# Antibody variants against a Streptomyces AcrR family regulator

The target is an AcrR family transcriptional regulator from Streptomyces, possibly a single domain of it.

Target sequence: MNREPRSDAVRNRQAILAAADELFARADGRTVSTDDVAAAAGVGKGTIFRAFGDRAGLLDALFERRAEGLRAEIIEAEGRNLGEGPQARVSGILRAVVRFKVANLSLVRAIEDAAGRRGSQSLFDSPPYRAVYRVLTEQIDSLPGPADRRMSSSWAAHVLLSAVRVDLLDHLLGEQMSAAELEEAVDALAQRLLPT

Starting Fv (heavy chain H:, light chain L:, each numbered sequentially): VH: QITLKESGPTLVKPTQTLTLTCTVSGFSVTEHPVHWIRQPPGKALEWLGVIPSPGHTKYNAAFMSRLTITKDNSKNQVVLTMNNMDPVDTATYYCARMRFLTQSFDYWGQGTLVTVSS VL: DIQMTQSPSSLSASVGDRVTITCKASQDIHNFLAWYQQKPGKAPKLLIYDASKRETGVPDRFSGSGYGTDFTFTISSLQPEDIATYFCQQGSGLTVTFGQGTKLEIK

Computed backbone of the complex, before any changes:
């Protein structure tokens, strides 16, 4: 039985992503390896590397698959806070990021851990980090205020994203903070960091 | 293997409502957002909007009073509705997939020319 | 809204020439910029994303650079098949804007 190679490649990619998605959903704090994904998908490890390049490519594809919910939350936060000003919009976006990270803890942990292993700059260059960073810088740049009190939107966005790193969120969840309390904490931070 | 195809009327009279359907194959509209973009003849591309999920739309402010974008996950379709068409709305209408991580349009439909005239 | 100003609006060059097209953003968009090629009667094709990264299958003669507000697209050695209109696009925020386009013709 001969199948079209492109047709098989698409089916393999979808099967790998579905298997990986399920593994990360059940991980409960455990590392999901490329070997685990290969076994669950019924494919060889070489097939995964051909489909995604490397582990980071697989993780990016999984993030892309789940990011629609995050995009929807960011759009809602922007619309909900139009009348309340740019500070409230920034806070709403950070709360959406917290909700997303807590709901996708195993995947986000794998992404941030893999970025850290590639060197000191690689977190800030990672596609998932940059995808949120760009929206924050745009919103912070829209804030009014005199130039002499203005901090860099780049610096402010990095500071705000540092406050929602998964290793910190994991630690605080382990100290019995709820997701809602984490959201309130980033709200308070944004109010103090950013001008009104 | 990834394809997007616009379908609907090619001629519309002024004041009528335009409805276009983007049918997607090779990926799910629940996993990758599909945007609507138009291009008047000889002019620049104009972004119209996106619907990541029901109730969560973003529209170009210039068109938002006339524009509705919906999606049907079971049919893998995204639908554009634009009310009160005018001859200045004559354009080629595209649907395109946006890659979230780069915010760029990696796959486009072939486009459909919609002419608005009496 | 972020405005994208592209120049020139049209350009005529010879095969083998170096071609340069620019886009300027009305506010800082860092490197969240894409370049597209559109041939007559066809949909745009993504060439460059993140200001400087080539999409898969795009020839090495196409390149992009820039950061912040000023961006440049370059064809290092113009080929006959490069006759097209080229557009920049920003995706930095929650909305999308395109440059006006540059129509490229061969002398």
């Amino acid at each position: 039985m001969n199948r079209e190679p492109r047709s098989d490649a698409v089916r393999n990619r979808q099967a790998i992503l579905a298997a990986a998605d399920e593994l990360f959903a059940r991980a409960d704090g455990r590392t999901v390896s490329t070997d685990d994904v290969a076994a669950a998908a019924g494919v060889g490890k070489g097939t995964i590397f051909r489909a995604f390049g490397d582990r980071a490519g697989l993780l990016d594809a999984l993030f892309e698959r789940r990011a629609e919910g995050l995009r929807a939350e960011i759009i809602e936060a922007e619309g909900r806070n139009l009348g309340e000003g740019p500070q409230a919009r920034v806070s709403g976006i950070l709360r959406a990021v917290v909700r997303f990270k807590v709901a996708n803890l195993s995947l986000v942990r794998a992404i941030e851990d893999a970025a850290g292993r590639r060197g000191s700059q690689s977190l800030f260059d990672s596609p998932p980090y940059r995808a949120v960073y760009r929206v924050l810088t745009e919103q912070i740049d829209s804030l009014p205020g005199p130039a002499d009190r203005r901090m860099s939107s780049s610096w402010a966005a990095h500071v705000l994203l540092s406050a929602v790193r998964v290793d910190l969120l994991d630690h605080l969840l382990g100290e019995q903070m709820s997701a809602a309390e984490l959201e309130e904490a980033v709200d308070a931070l944004a109010q103090r960091l950013l001008p009104t | 293997q990834i394809t997007l195809k616009e379908s609907g009327p090619t001629l519309v009279k002024p004041t009528q409502t335009l409805t276009l359907t983007c049918t997607v194959s090779g990926f799910s509209v629940t996993e990758h957002p599909v945007h609507w973009i138009r291009q008047p003849p000889g002019k620049a591309l104009e972004w119209l909007g996106v619907i990541p999920s029901p109730g969560h739309t973003k529209y170009n402010a210039a068109f938002m009073s006339r524009l509705t974008i919906t999606k049907d996950n079971s049919k893998n379709q995204v639908v554009l509705t634009m009310n009160n068409m005018d001859p200045v709305d004559t354009a080629t209408y595209y649907c395109a997939r946006m890659r979230f991580l780069t915010q760029s349009f990696d796959y486009w439909g072939q486009g459909t020319l919609v002419t608005v005239s009496s | 809204d972020i405005q994208m100003t592209q120049s020139p609006s049209s350009l005529s060059a010879s095969v083998g020439d170096r071609v340069t097209i620019t886009c300027k953003a009305s506010q800082d968009i860092h490197n969240f910029l894409a370049w597209y090629q559109q041939k007559p009667g066809k949909a745009p094709k993504l060439l460059i994303y993140d200001a400087s990264k080539r999409e898969t299958g795009v020839p090495d003669r196409f390149s992009g650079s820039g950061y912040g507000t000023d961006f440049t697209f370059t064809i290092s050695s113009l080929q006959p098949e490069d006759i097209a209109t080229y557009f920049c696009q920003q995706g930095s925020g929650l909305t999308v804007t395109f440059g006006q386009g540059t129509k490229l013709e061969i002398k």

All structures and outcomes here are computed rather than measured, so real binding may differ.

## Step 1

Q: What does the mutation H:E31Y in CDR-H1 do to the starting design?

A: Computed binding goes down sharply. H:E31 forms a salt bridge with target R65, whereas the tyrosine variant cannot be placed reliably on the target. A neutral ring cannot replace that charge pairing, which probably accounts for the loss. The starting design remains the current lead.

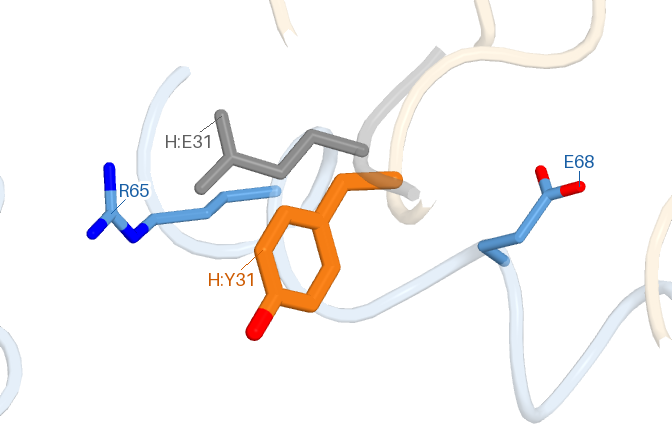
H:E31Y overlaid on the earlier pose near target R65 and E68, with the old side chain gray, the new one orange and target residues blue. The close-ups each come from a single predicted structure, whose polar contacts are dashed; the description keeps to bonds found in a majority of the models.

## Step 2

Q: How does L:S92M in CDR-L3 fare?

A: Predicted binding is greatly improved, and this variant becomes the current lead. Methionine keeps serine's backbone hydrogen bond to target R134 and adds packing against R134 and E138. Its long, flexible side chain plausibly covers the hydrocarbon stems of these charged residues better than serine can.

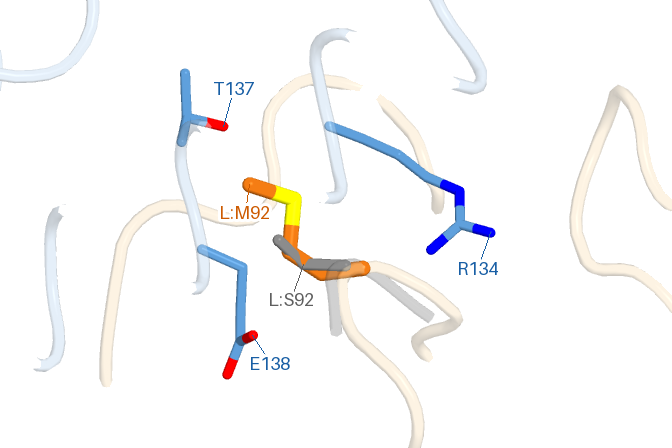
L:S92M beside target R134, T137 and E138.

## Step 3

Q: What follows from L:F32R in CDR-L1?

A: The calculation strongly disfavors it, and it is dropped. L:F32 rests against target R130 and R134; with arginine, no dependable binding arrangement emerges. The likely problem is that ring packing is exchanged for a positive charge among other positive charges.

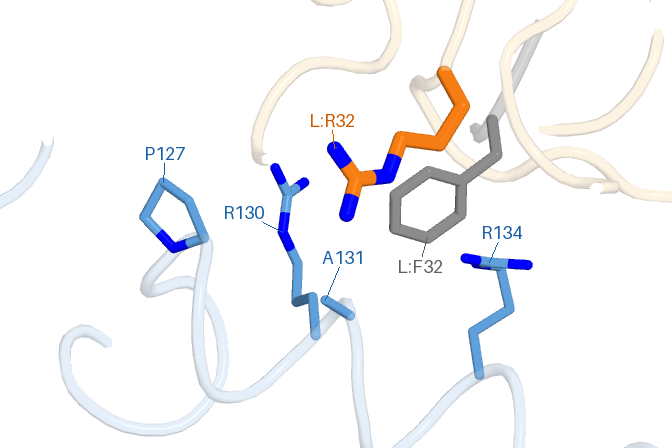
L:F32R with target P127, R130, A131 and R134.

## Step 4

Q: What happens when H:S53K in CDR-H2 is combined with L:L94G in CDR-L3?

A: Computed binding goes up, and both mutations enter the current lead. H:S53 only grazes target E68 and A72, while the longer lysine settles against A72. Glycine gives up the packing of L:L94 against target I74 and E78, leaving marginal contact with E78 and E138.

Elsewhere, H:T30 meets target E68, and H:T30 and H:E31 gain backbone hydrogen bonds to R71. H:P52 loses target E68 and R71, and H:F100 loses F63. The gains apparently outweigh the losses, but neither mutation can be credited alone.

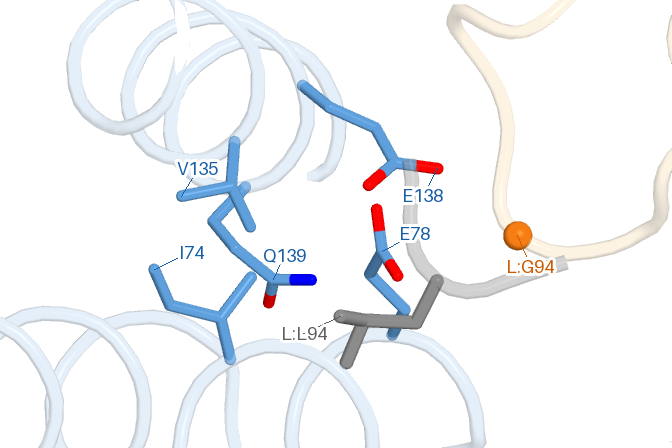
L:L94G near target I74, E78, V135 and E138.

## Step 5

Q: How does the current lead respond to H:T30Y in CDR-H1 plus H:K53T in CDR-H2?

A: The pair is predicted to destabilize the complex severely and is not kept. In the lead, H:T30 contacts target E68 and makes a backbone hydrogen bond to R71, while H:K53 lies against A72. The variant's placement is uncertain. Tyrosine may crowd the helix, or threonine may fall short of it, but these effects cannot be separated.

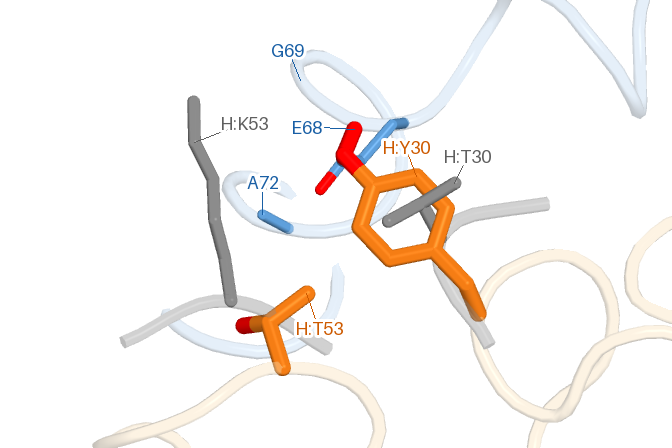
H:T30Y and H:K53T alongside target E68, G69 and A72.

## Step 6

Q: What is the effect of L:G93L in CDR-L3?

A: Predicted binding is greatly reduced, so glycine stays. L:G93 hardly reaches target E78, whereas leucine contacts E78 and E138, and L:G94 gains a backbone hydrogen bond to E78. However, H:K58 loses its packing and salt bridge with target E78, and H:H56 loses A72. The added bulk seems to displace a more valuable charge pair.

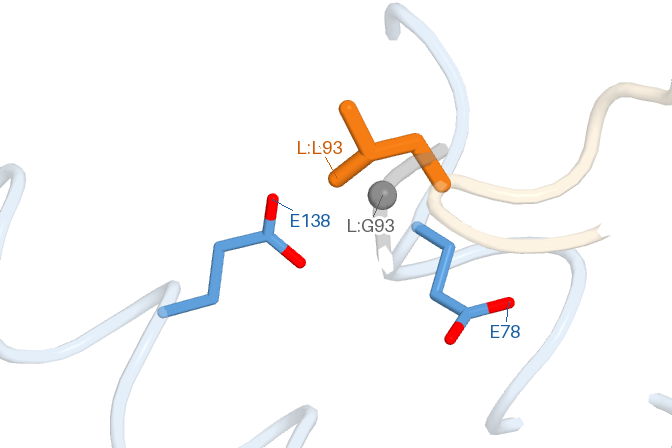
L:G93L with target E78 and E138.

## Step 7

Q: What comes of pairing H:P52M in CDR-H2 with L:M92E in CDR-L3?

A: Computed binding falls steeply, and neither is retained. The lead sets H:P52 against target A72 and I75, and L:M92 against R134 and E138; the variant yields no trustworthy geometry. Glutamate could pair with R134 but might be repelled by E138, and removing proline could loosen CDR-H2. Either mutation may be responsible.

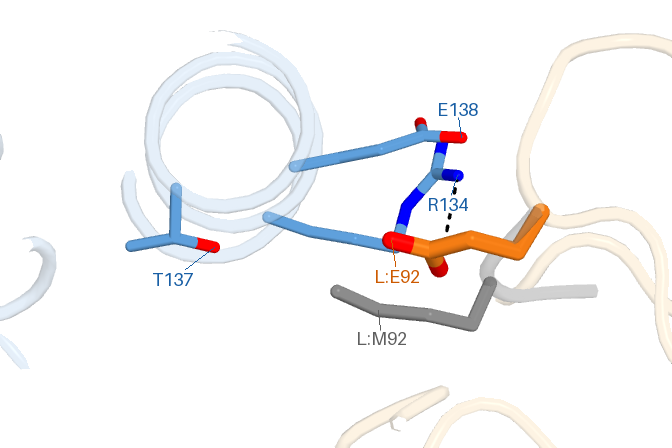
L:M92E near target R134, T137 and E138.

## Step 8

Q: Which way does H:P33S in CDR-H1 move the prediction?

A: It is predicted to stabilize the complex and joins the current lead. Proline leans on target R71, while serine only brushes it. The gains lie elsewhere: H:V50 meets target I75, and H:H56 adds packing and a hydrogen bond with E73, although H:L101 loses packing against E64. A less constrained backbone may let neighboring CDR-H2 sit more closely on the helix.

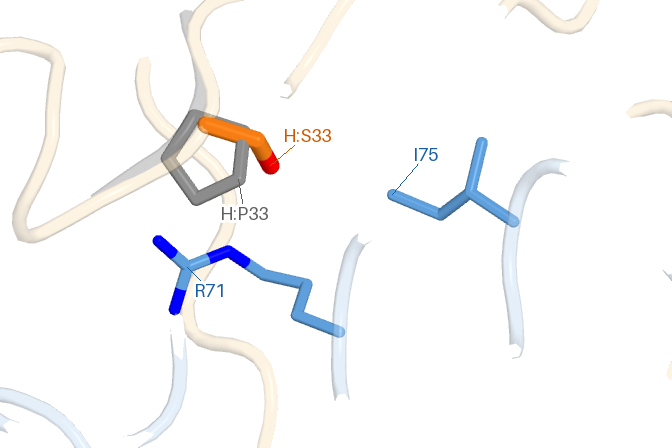
H:P33S beside target R71 and I75.

## Step 9

Q: How does H:T30R in CDR-H1 compare with the current lead?

A: It is heavily disfavored by the calculation, so threonine remains. H:T30 offers packing against target E68 and a backbone hydrogen bond to R71. Arginine merely skims E68, forming no salt bridge despite its opposite charge.

New contacts appear, including hydrogen bonds from H:S33 to target R71 and H:H56 to E76. Yet H:V50 loses target I75, H:K53 loses E68, and H:H56 loses its bond to E73. A compact residue seems to fit best here, consistent with step 5.

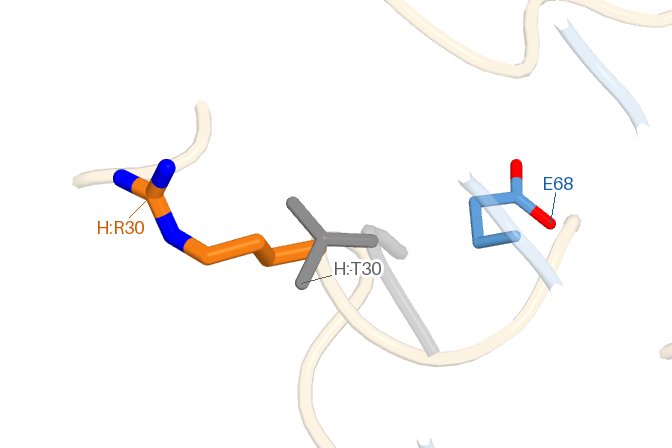
H:T30R next to target E68.

## Step 10

Q: What does H:H56L in CDR-H2 do?

A: Computed binding goes far down, and histidine is kept. H:H56 touches target A72, E73 and E76 and hydrogen-bonds to E73. Leucine retains only A72 and E76, while H:V50 and H:K53 lose target I75 and E68, respectively. This acidic patch appears to prefer a side chain that can donate a hydrogen bond.

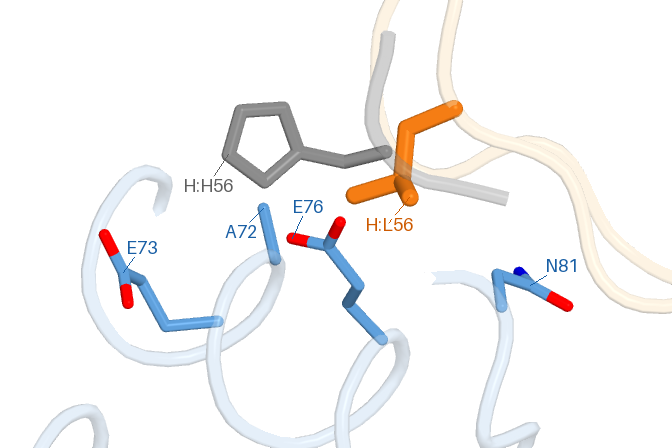
H:H56L with target A72, E73 and E76.

## Step 11

Q: What results from H:H32Y in CDR-H1?

A: Predicted binding is reduced, leaving the current lead in place. Either ring lies against target E64. With tyrosine, H:F100 gains target A67, but H:K53 loses E68 and H:H56 loses its packing and hydrogen bond with E73. The larger ring may act indirectly, by altering how CDR-H2 sits.

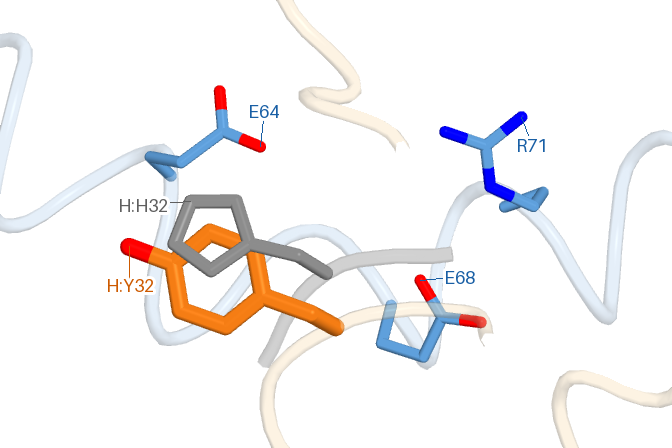
H:H32Y near target E64, E68 and R71.

## Step 12

Q: How do L:F32D in CDR-L1 and L:M92T in CDR-L3 fare together?

A: They are predicted to destabilize the complex greatly, and both are discarded. In the lead, both positions contact target R134, with L:F32 also covering R130 and L:M92 covering E138. The variant has no well-defined position on the target. Shortening both side chains probably removes packing that aspartate's charge cannot replace, though their separate contributions are unknown.

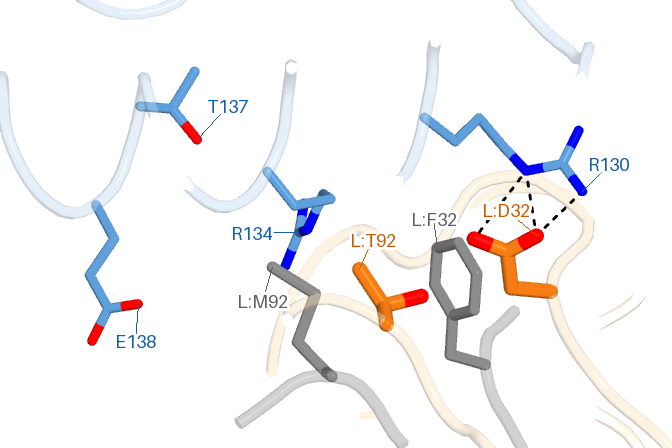
L:F32D and L:M92T with target R130, R134, T137 and E138.

## Step 13

Q: What happens with H:M98G in CDR-H3?

A: Computed binding goes down, so methionine stays. H:M98 has only glancing contact with target E64, and glycine makes no consistent contact, yet the binder shifts. Among other changes, H:E31 trades its salt bridge with target R65 for one with R13, H:V50 loses I75, and H:H56 loses its bond to E73. Methionine may therefore support the loop's shape more than it grips the target.

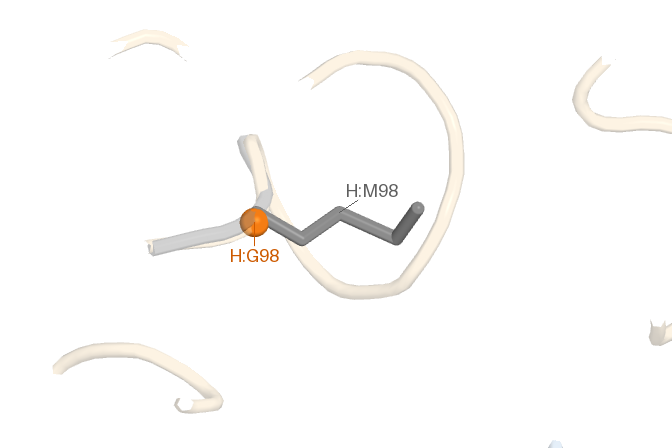
H:M98G with the old binder overlaid on the new pose and no target residue near enough to draw.

## Step 14

Q: What is predicted for L:F32S in CDR-L1?

A: Predicted binding is sharply reduced, and phenylalanine is retained. The ring spans target R130 and R134, while serine contacts only R134. H:T30 and H:E31 also lose their backbone hydrogen bonds to target R71, although H:S33 and H:P52 gain contacts with E68. Since serine adds no charge, the ring itself seems important, and repulsion may be only part of the explanation for step 3.

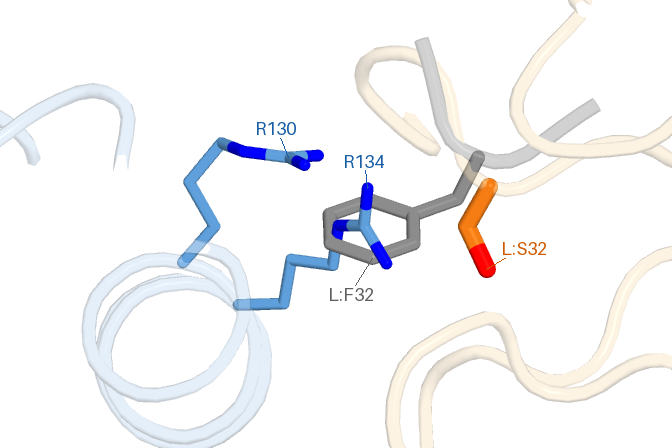
L:F32S beside target R130 and R134.

## Step 15

Q: What is the outcome of H:F100V in CDR-H3 with L:F32Y in CDR-L1?

A: The calculation disfavors the pair by a wide margin, and the current lead stands. H:F100 nestles among target F63, R71, I74 and A131, while L:F32 covers R130 and R134. The variant's contacts cannot be assigned reliably. Valine is probably too small to fill the space H:F100 leaves, but tyrosine's added hydroxyl could also contribute.

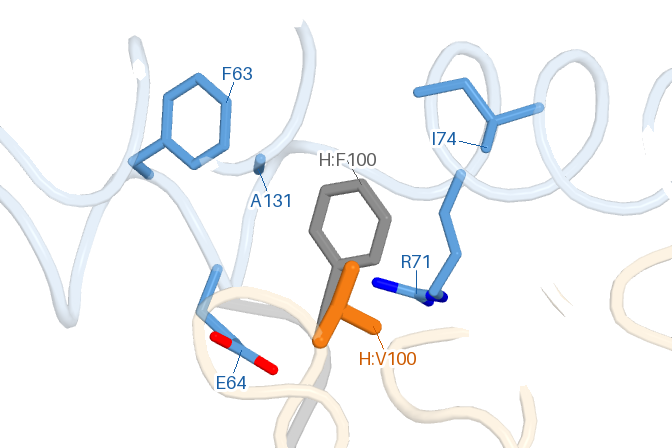
H:F100V overlaid on the earlier pose, with target F63, E64, R71, I74 and A131.

## What this target wants from a binder

The best design in the series is that of step 8, carrying H:P33S, H:S53K, L:S92M and L:L94G. Its predicted binding is greatly improved over the start, and its interface is modelled with confidence.

Final sequence: VH: QITLKESGPTLVKPTQTLTLTCTVSGFSVTEHSVHWIRQPPGKALEWLGVIPKPGHTKYNAAFMSRLTITKDNSKNQVVLTMNNMDPVDTATYYCARMRFLTQSFDYWGQGTLVTVSS VL: DIQMTQSPSSLSASVGDRVTITCKASQDIHNFLAWYQQKPGKAPKLLIYDASKRETGVPDRFSGSGYGTDFTFTISSLQPEDIATYFCQQGMGGTVTFGQGTKLEIK

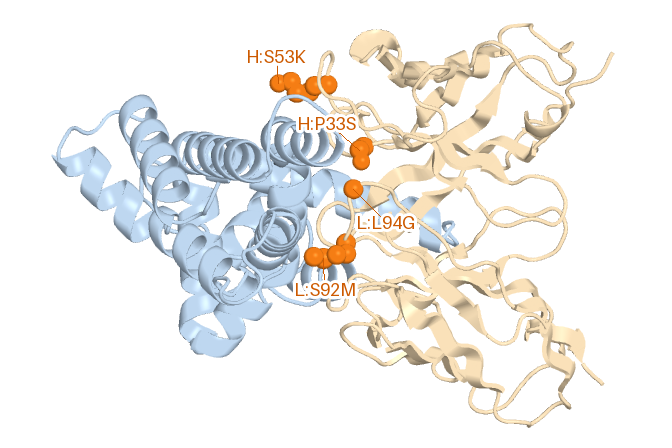
The final complex, with the target pale blue, the binder pale orange and side chains that differ from the start as orange spheres.

Along the largely acidic target surface from E64 to E78, the predictions favor matched polar side chains: an acid at H:31 for R65, a hydrogen-bond donor at H:56 for E73, and lysines at H:58 and H:71 for E78 and E68. Nearby, H:F100 and H:L101 supply hydrophobic bulk around target F63. Support for these lysines and hydrophobic residues comes mainly from modelled contacts, since none is varied alone.

Around target R130 and R134, the predictions favor nonpolar packing from phenylalanine at L:32 and methionine at L:92, with L:D50 providing a countercharge to R130. They also prefer compact threonine at H:30, histidine at H:32, serine at H:33, methionine at H:98 and glycine at L:93. H:K53 and L:G94 are supported only as a pair.

The changes to avoid, by the same predictions, are added bulk at H:30 or L:93, a small or positive residue at L:32, and removal of the polar partners of target R65 and E73. Extra local contact is no guarantee of better computed binding when it costs a neighboring loop its salt bridge or hydrogen bond.